User: The target is a bacterial toxin with this sequence: MNSRKLKSFLLTKDADSDLDEIFDYTEGEYGFNQAVKYLSDLDNLFEQLVQNPNLGRERNEIKKGIYSIIENEHIVFYEIHENHILIARVLHGRRDIPKFIK

The starting binder is a nanobody: EVQLVESGGGLVQPGGSLRLSCAASGFFLIINAMSWVRQAPGKGLEWVAVIEGIRGTIDYVDSVKGRFTISRDNAKKSLYLQMNSLRAEDTAVYYCAKILGPYEEIDSRGQGTLVTVSS

Modelled complex:
């Protein structure tokens, strides 16, 4: 496949699933408009990470090259790659983090 | 389960127009990078257009810039490709594709819709 110019962040398959779960939970508890707003806040954070990847904390004790940043009730785990930010997971705070990051 | 269904292909004369549609289910279009890719007869896959994020950042391969327009309707979970000024070299099966990291791989795509540009 020819070379693509993709945007500044990508989701892993796990992060994609995490966001689906967050949307479904938020929609069920607070309604559609709030779920869209929460996902919009996360998208804005992801764009901020693209512009300034070092906003988060380096978390090499969990996984080499992984960073974390808090957004409301969730912790966003991400990696910095040459051409994009990779969103690795979006996990509810106070979870057993090493258990959910391989 | 992720499902993508393309439609809107057909036979059109050079200089004509077509609008492709893609119905998506089982995931969010709003954040995901979504792309149209195509495969001409006897050729490999070619990236054509991508739209990503809530901001809707868009890019195109050079050969279609100014002629093709990617868009989406988040409420209908649909992705579109408006193709104008079609040329014979645009003849291909067109696929709607969801793009994930870390290698910008195609996570899923539909069955494709055939576009034939011929006199």
């Amino acid at each position: 496949m020819n070379s693509r110019k993709l945007k500044s962040f990508l989701l892993t398959k796990d992060a994609d699933s995490d966001l689906d779960e967050i949307f479904d939970y938020t929609e069920g508890e607070y309604g559609f408009n709030q779920a869209v707003k929460y996902l919009s806040d996360l998208d804005n954070l992801f764009e901020q990470l693209v512009q300034n990847p070092n906003l988060g904390r380096e978390r090499n004790e969990i996984k080499k090259g992984i960073y974390s940043i808090i957004e409301n009730e969730h912790i966003v785990f991400y990696e910095i790659h040459e051409n994009h930010i990779l969103i690795a997971r979006v996990l509810h705070g106070r979870r057993d983090i090493p258990k959910f990051i391989k | 389960e992720v499902q993508l269904v393309e439609s809107g292909g057909g036979l059109v004369q050079p200089g004509g127009s077509l609008r492709l549609s893609c119905a998506a289910s089982g995931f969010f279009l709003i954040i995901n990078a979504m792309s149209w890719v195509r495969q001409a007869p006897g050729k490999g896959l070619e990236w054509v257009a991508v739209i990503e994020g809530i901001r809707g950042t868009i890019d195109y391969v050079d050969s279609v810039k100014g002629r093709f327009t990617i868009s989406r309707d988040n409420a209908k979970k649909s992705l579109y490709l408006q193709m104008n000024s079609l040329r014979a070299e645009d003849t291909a099966v067109y696929y709607c594709a969801k793009i994930l990291g870390p290698y910008e791989e195609i996570d899923s795509r539909g069955q494709g819709t055939l576009v034939t540009v011929s006199s």

Where do they meet?

Reply: The binder's CDR1 and CDR2 loops lie mainly against target helices that carry hydrophobic Leu19, Phe23 and Leu39 and acidic Asp16, Asp43 and Glu47. CDR3 reaches the target strand around Leu11. Numbering is sequential along each chain, with no antibody scheme. All structures and binding effects here are computed estimates, untested by experiment.

User: Which binds more tightly, the starting sequence or a candidate with N32K and G101Q?

Reply: The candidate, by prediction. Binder Asn32 hydrogen-bonds to target Asp16, whereas Lys32 forms salt bridges with both Asp16 and Asp20, a good match for this acidic patch. Binder Gln101 rests against target Leu10 but lacks glycine's backbone hydrogen bond to Leu11. The pose also shifts, bringing binder Ile30 and Ile31 onto target Phe23. Neither mutation can be credited alone, and both enter the parent sequence, the best design so far.

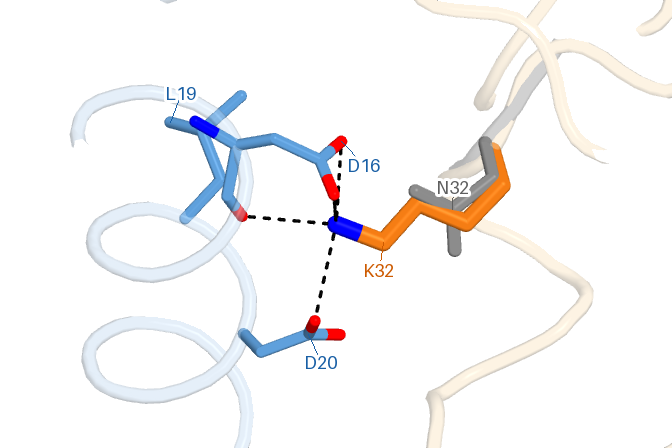
N32K near target Asp16 and Asp20, with the old binder laid onto the new pose, the old side chain gray, the new one orange and target residues blue. Throughout, dashed lines are the polar contacts of just the one model drawn; the text goes by what most predictions agree on, which may be fewer bonds.

User: Does I30K improve binding over the parent sequence?

Reply: No, predicted binding declines sharply. Binder Ile30 sits against target Phe23, and with lysine the binder cannot be placed reliably. A charge is probably a poor partner for that aromatic surface. Isoleucine stays.

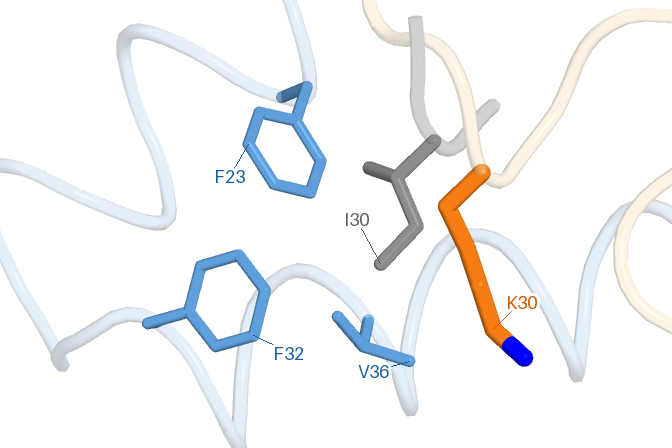
I30K with target Phe23, Phe32 and Val36.

User: Does I54W help, or is it a liability?

Reply: It is a predicted liability. Binder Ile54 nestles among target Val36, Leu39, Ser40 and Asp43. The tryptophan candidate has no dependable docked arrangement, so excess bulk is only a plausible explanation. The mutation is dropped.

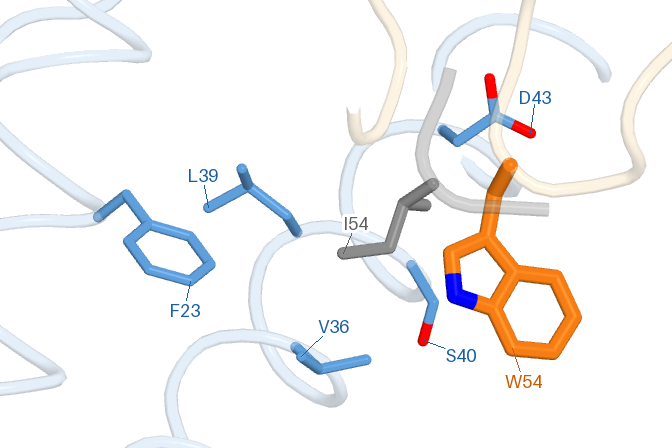
I54W with target Val36, Leu39, Ser40 and Asp43.

User: Evaluate the effect of E104L on affinity.

Reply: There is no discernible effect on computed affinity. Binder Glu104 only grazes target Lys7. Leucine meets target Arg4 and Leu6, and binder Leu45 picks up target Met1, but these added contacts near the target's N-terminus bring no evident benefit. The parent sequence keeps glutamate.

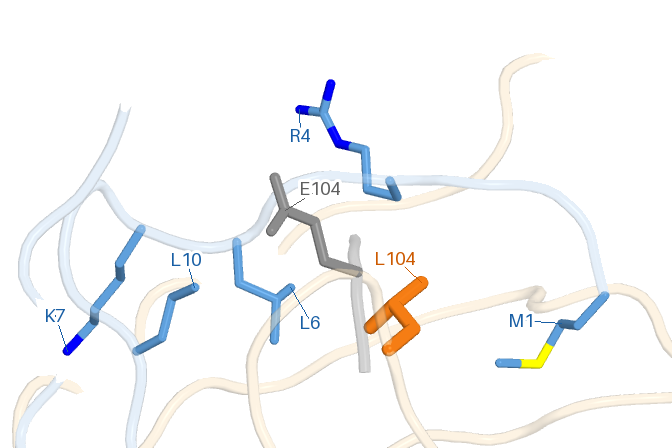
E104L with target Arg4, Leu6 and Lys7.

User: Does R55E weaken or strengthen the association?

Reply: It is expected to weaken it. Binder Arg55 makes a salt bridge with target Asp43 and a hydrogen bond to Asn44. With glutamate the binding geometry is uncertain, but reversing the charge presumably turns attraction into repulsion. Arginine is retained.

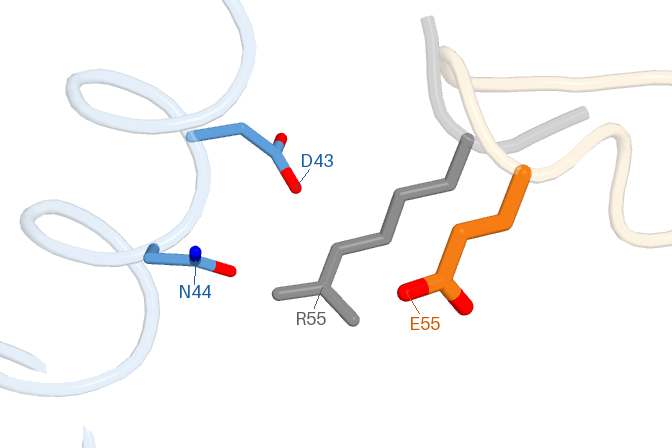
R55E with target Asp43 and Asn44.

User: If the parent sequence acquires P102G, which way does binding move?

Reply: Upward, the predictions suggest. Binder Pro102 has no consistent target contact, and glycine only brushes target Leu6, Phe9 and Leu10. The gains lie elsewhere: binder Gln101 settles against target Leu11 with a hydrogen bond between their backbones, and binder Glu52 forms a salt bridge with target Arg4. Removing proline's rigid ring may let CDR3 align with the strand. P102G is carried forward.

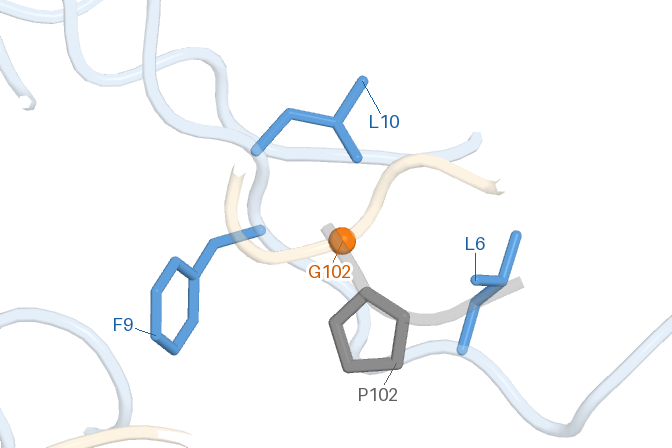
P102G with target Leu6, Phe9 and Leu10.

User: Compare F28L with the updated parent sequence. Which holds the target more tightly?

Reply: The parent sequence is predicted to. Binder Phe28 spans target Asp20, Phe23 and Asp24, and its backbone hydrogen-bonds to Asp20. Leucine loses that bond and the Asp24 contact, while binder Ile31 comes away from target Leu39. CDR1 may sit less snugly as a result, and the mutation is not kept.

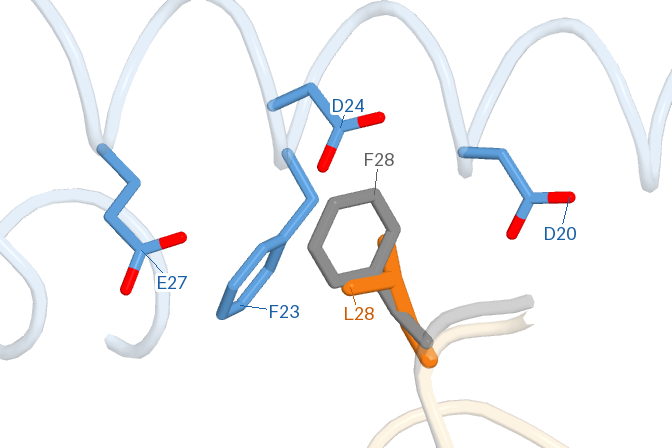
F28L with target Asp20, Phe23 and Asp24.

User: With P102G now present, does I54W improve binding?

Reply: No, modelled binding declines again. Binder Trp54 touches target Ser40 and Asp43 but loses isoleucine's hydrophobic partners, Val36 and Leu39. The backbone bond from binder Phe28 to target Asp20 also goes. The large ring seems unable to settle where isoleucine does, so isoleucine stays.

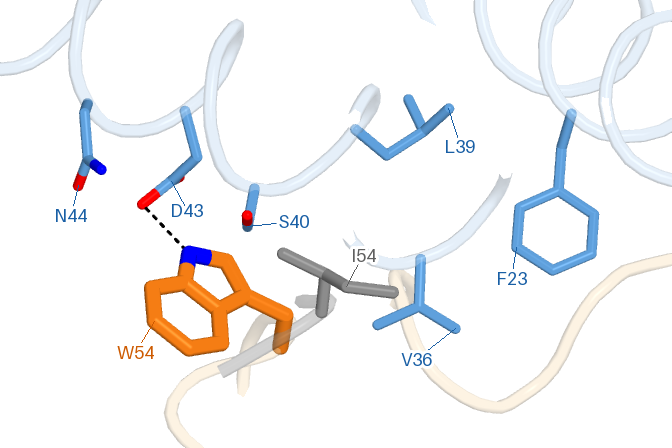
I54W with target Val36, Leu39, Ser40, Asp43 and Asn44.

User: Is L100V an improvement or a liability?

Reply: A severe liability, as computed. Binder Leu100 lies against target Lys13 and Asp16, while valine reaches only Lys13. Next door, binder Gln101 loses its packing and backbone bond with target Leu11. A side chain that branches close to the backbone may disturb this stretch of CDR3. A new contact between binder Ile30 and target Val36 does not compensate, and leucine remains.

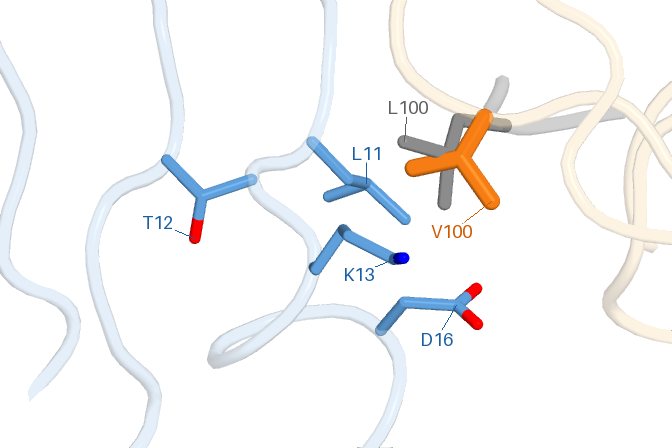
L100V with target Leu11, Lys13 and Asp16.

User: What do F28W and I31A together do to affinity?

Reply: Predicted affinity is about the same. Binder Trp28 keeps phenylalanine's contact with target Phe23, reaches Phe32 and hydrogen-bonds to Asp24. Binder Ile31 covers target Leu19, Asp20, Phe23 and Leu39, whereas alanine merely skims Leu39. Gains around the larger ring may offset the loss, though the two effects cannot be separated. Neither mutation is adopted.

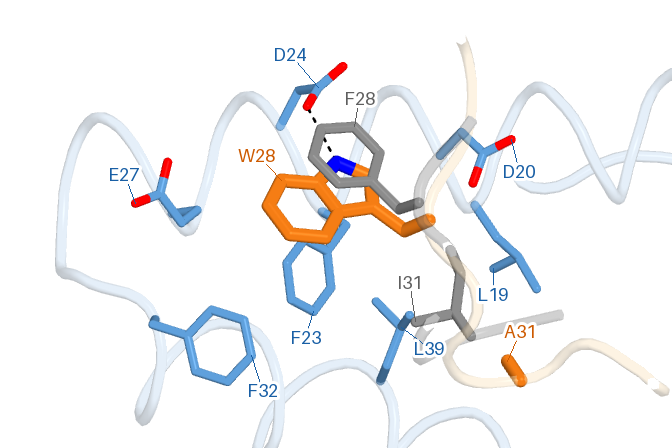
F28W and I31A with target Leu19, Phe23, Asp24, Phe32 and Leu39.

User: Does combining F28V and I31L weaken or strengthen the association?

Reply: It strengthens the modelled association. Binder Val28 gives up target Asp24 but keeps Phe23 and the backbone bond to Asp20, which the F28L candidate lacks. Binder Leu31 holds target Leu19, Phe23 and Leu39 without isoleucine's Asp20 contact. Elsewhere, binder Tyr103 gains a hydrogen bond to the backbone of target Leu11, and binder Trp47 leaves the target's N-terminus. The pair may fit the helices better, but the contacts do not clearly explain the gain. Both join the parent sequence.

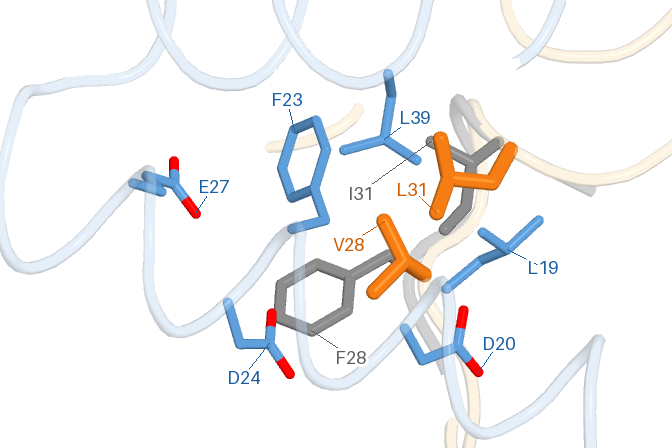
F28V and I31L with target Leu19, Asp20, Phe23 and Leu39.

User: Suppose that sequence takes on F27L and L100I. Where does binding go?

Reply: Downward, by prediction. Binder position 27 scarcely reaches target Asp20 with either side chain. Binder Leu100 contacts target Asp16, but isoleucine contacts Lys13 instead. This echoes valine, which also branches near the backbone, although F27L could contribute. Both are discarded.

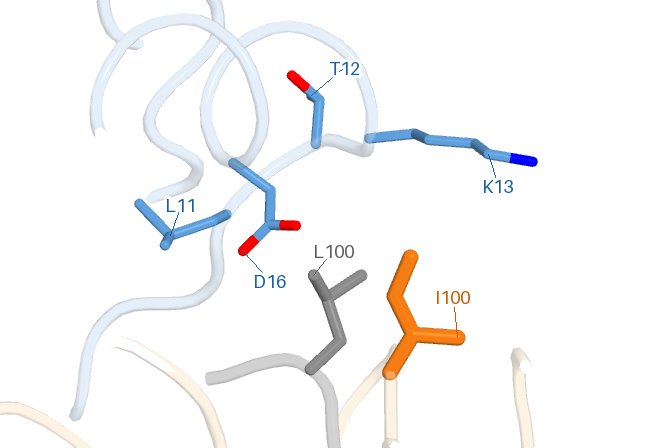
L100I with target Lys13 and Asp16.

User: Which binds more tightly, the parent sequence or a candidate with K32Y and I54R?

Reply: The parent sequence, by a wide predicted margin, so it stands. The candidate yields no trustworthy placement on the target. Tyrosine cannot reproduce the salt bridges from binder Lys32 to target Asp16 and Asp20, and arginine puts a charge where binder Ile54 meets target Val36 and Leu39. Either could be responsible.

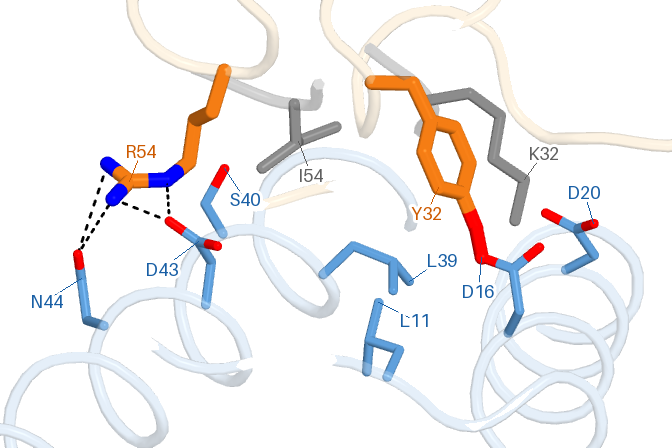
K32Y and I54R with target Asp16, Asp20, Leu39 and Asp43.

User: Is binding improved with L31S and I54H?

Reply: No, computed binding falls steeply. Binder Ser31 loses leucine's contacts with target Leu19 and Phe23 and hardly reaches Leu39. Binder His54 keeps target Val36, Ser40 and Asp43 but also loses Leu39. The pose shifts, and binder Arg55 no longer rests on target Asp43. Two more polar side chains probably leave the hydrophobic patch poorly covered. Neither is kept.

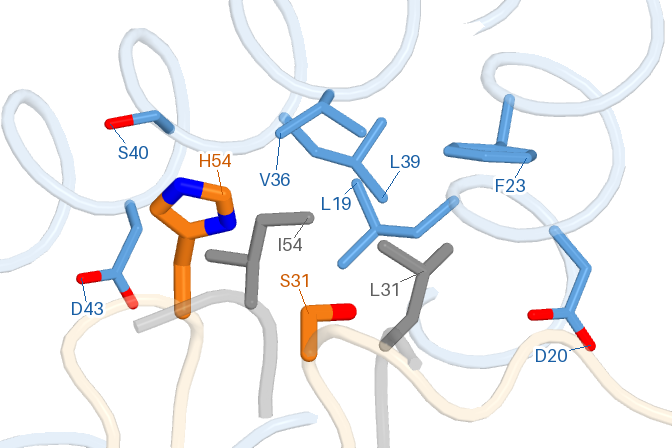
L31S and I54H with target Leu19, Phe23, Val36 and Leu39.

User: Does I54N alone help or hurt?

Reply: It is predicted to hurt badly. Binder Asn54 hydrogen-bonds to target Ser40 and still touches Asp43, but abandons Val36 and Leu39. The bond from binder Tyr103 to target Leu11 disappears too. Asparagine is close to isoleucine in size, which suggests that hydrophobic packing matters more here than an added hydrogen bond. The parent sequence is unchanged.

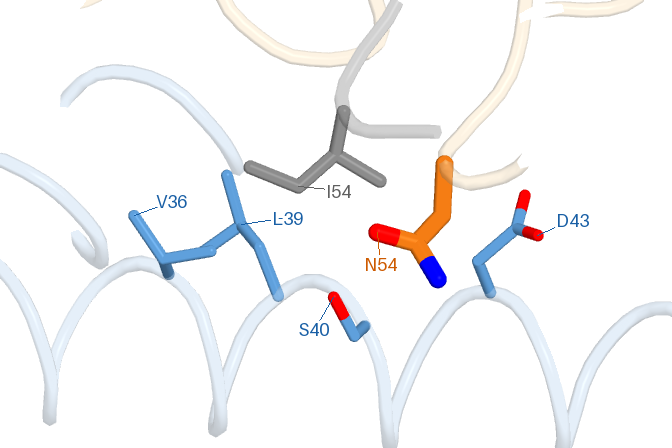
I54N with target Val36, Leu39, Ser40 and Asp43.

User: Evaluate the effect of I30T with L31F on affinity.

Reply: Expected affinity decreases greatly. Binder Ile30 lies against target Phe23 and Phe32, while threonine makes no lasting contact. Binder Phe31 keeps target Phe23 and Leu39 but loses leucine's contact with Leu19. Added polarity at one position and an awkward ring at the other may both play a part. Neither is carried forward.

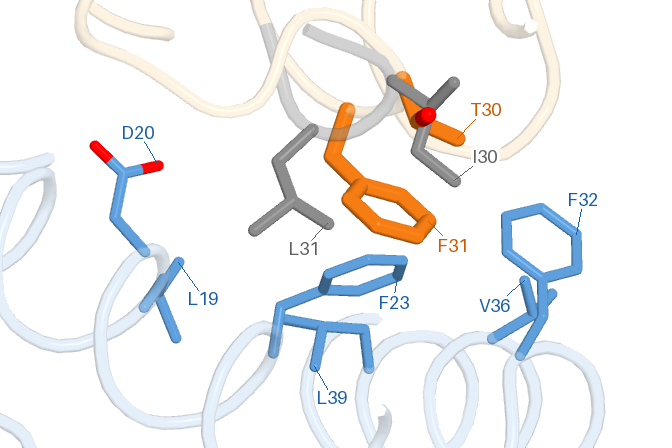
I30T and L31F with target Leu19, Phe23, Phe32 and Leu39.

User: Which candidate ranks highest overall?

Reply: The one carrying F28V, I31L, N32K, G101Q and P102G. It is predicted to bind far better than the start, and its interface is modelled with confidence.

Its sequence is: EVQLVESGGGLVQPGGSLRLSCAASGFVLILKAMSWVRQAPGKGLEWVAVIEGIRGTIDYVDSVKGRFTISRDNAKKSLYLQMNSLRAEDTAVYYCAKILQGYEEIDSRGQGTLVTVSS

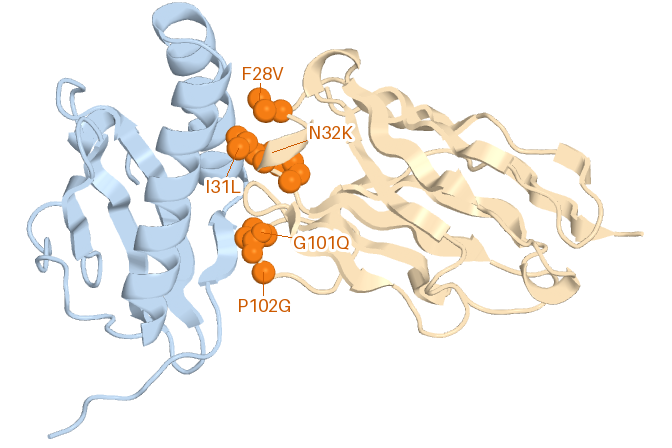
The whole final complex, with the target pale blue, the binder pale orange and side chains that differ from the start as orange spheres.

User: What does this target want from a binder?

Reply: The predictions favor medium-sized aliphatic side chains on the hydrophobic face of its helices. Binder Ile30 covers target Phe23 and Phe32, binder Leu31 covers target Leu19, Phe23 and Leu39, and binder Ile54 covers target Val36 and Leu39. Binder positions 28 and 31 are best judged together: valine with leucine ranks highest, while tryptophan with alanine only matches the original pair.

They also favor positive charges facing the neighboring acids: binder Lys32 at target Asp16 and Asp20, binder Lys98 at target Asp16, and binder Arg55 at target Asp43 and Glu47. In the binder's CDR3, they favor Leu100 and a flexible Gly102, with Gln101 and Tyr103 hydrogen-bonding to the backbone of target Leu11.

On the binder, they argue against lysine at 30, tryptophan or asparagine at 54, glutamate at 55, valine at 100 and a lone change to leucine at 28. Combinations that put polar side chains on the hydrophobic face are also predicted to bind much more weakly.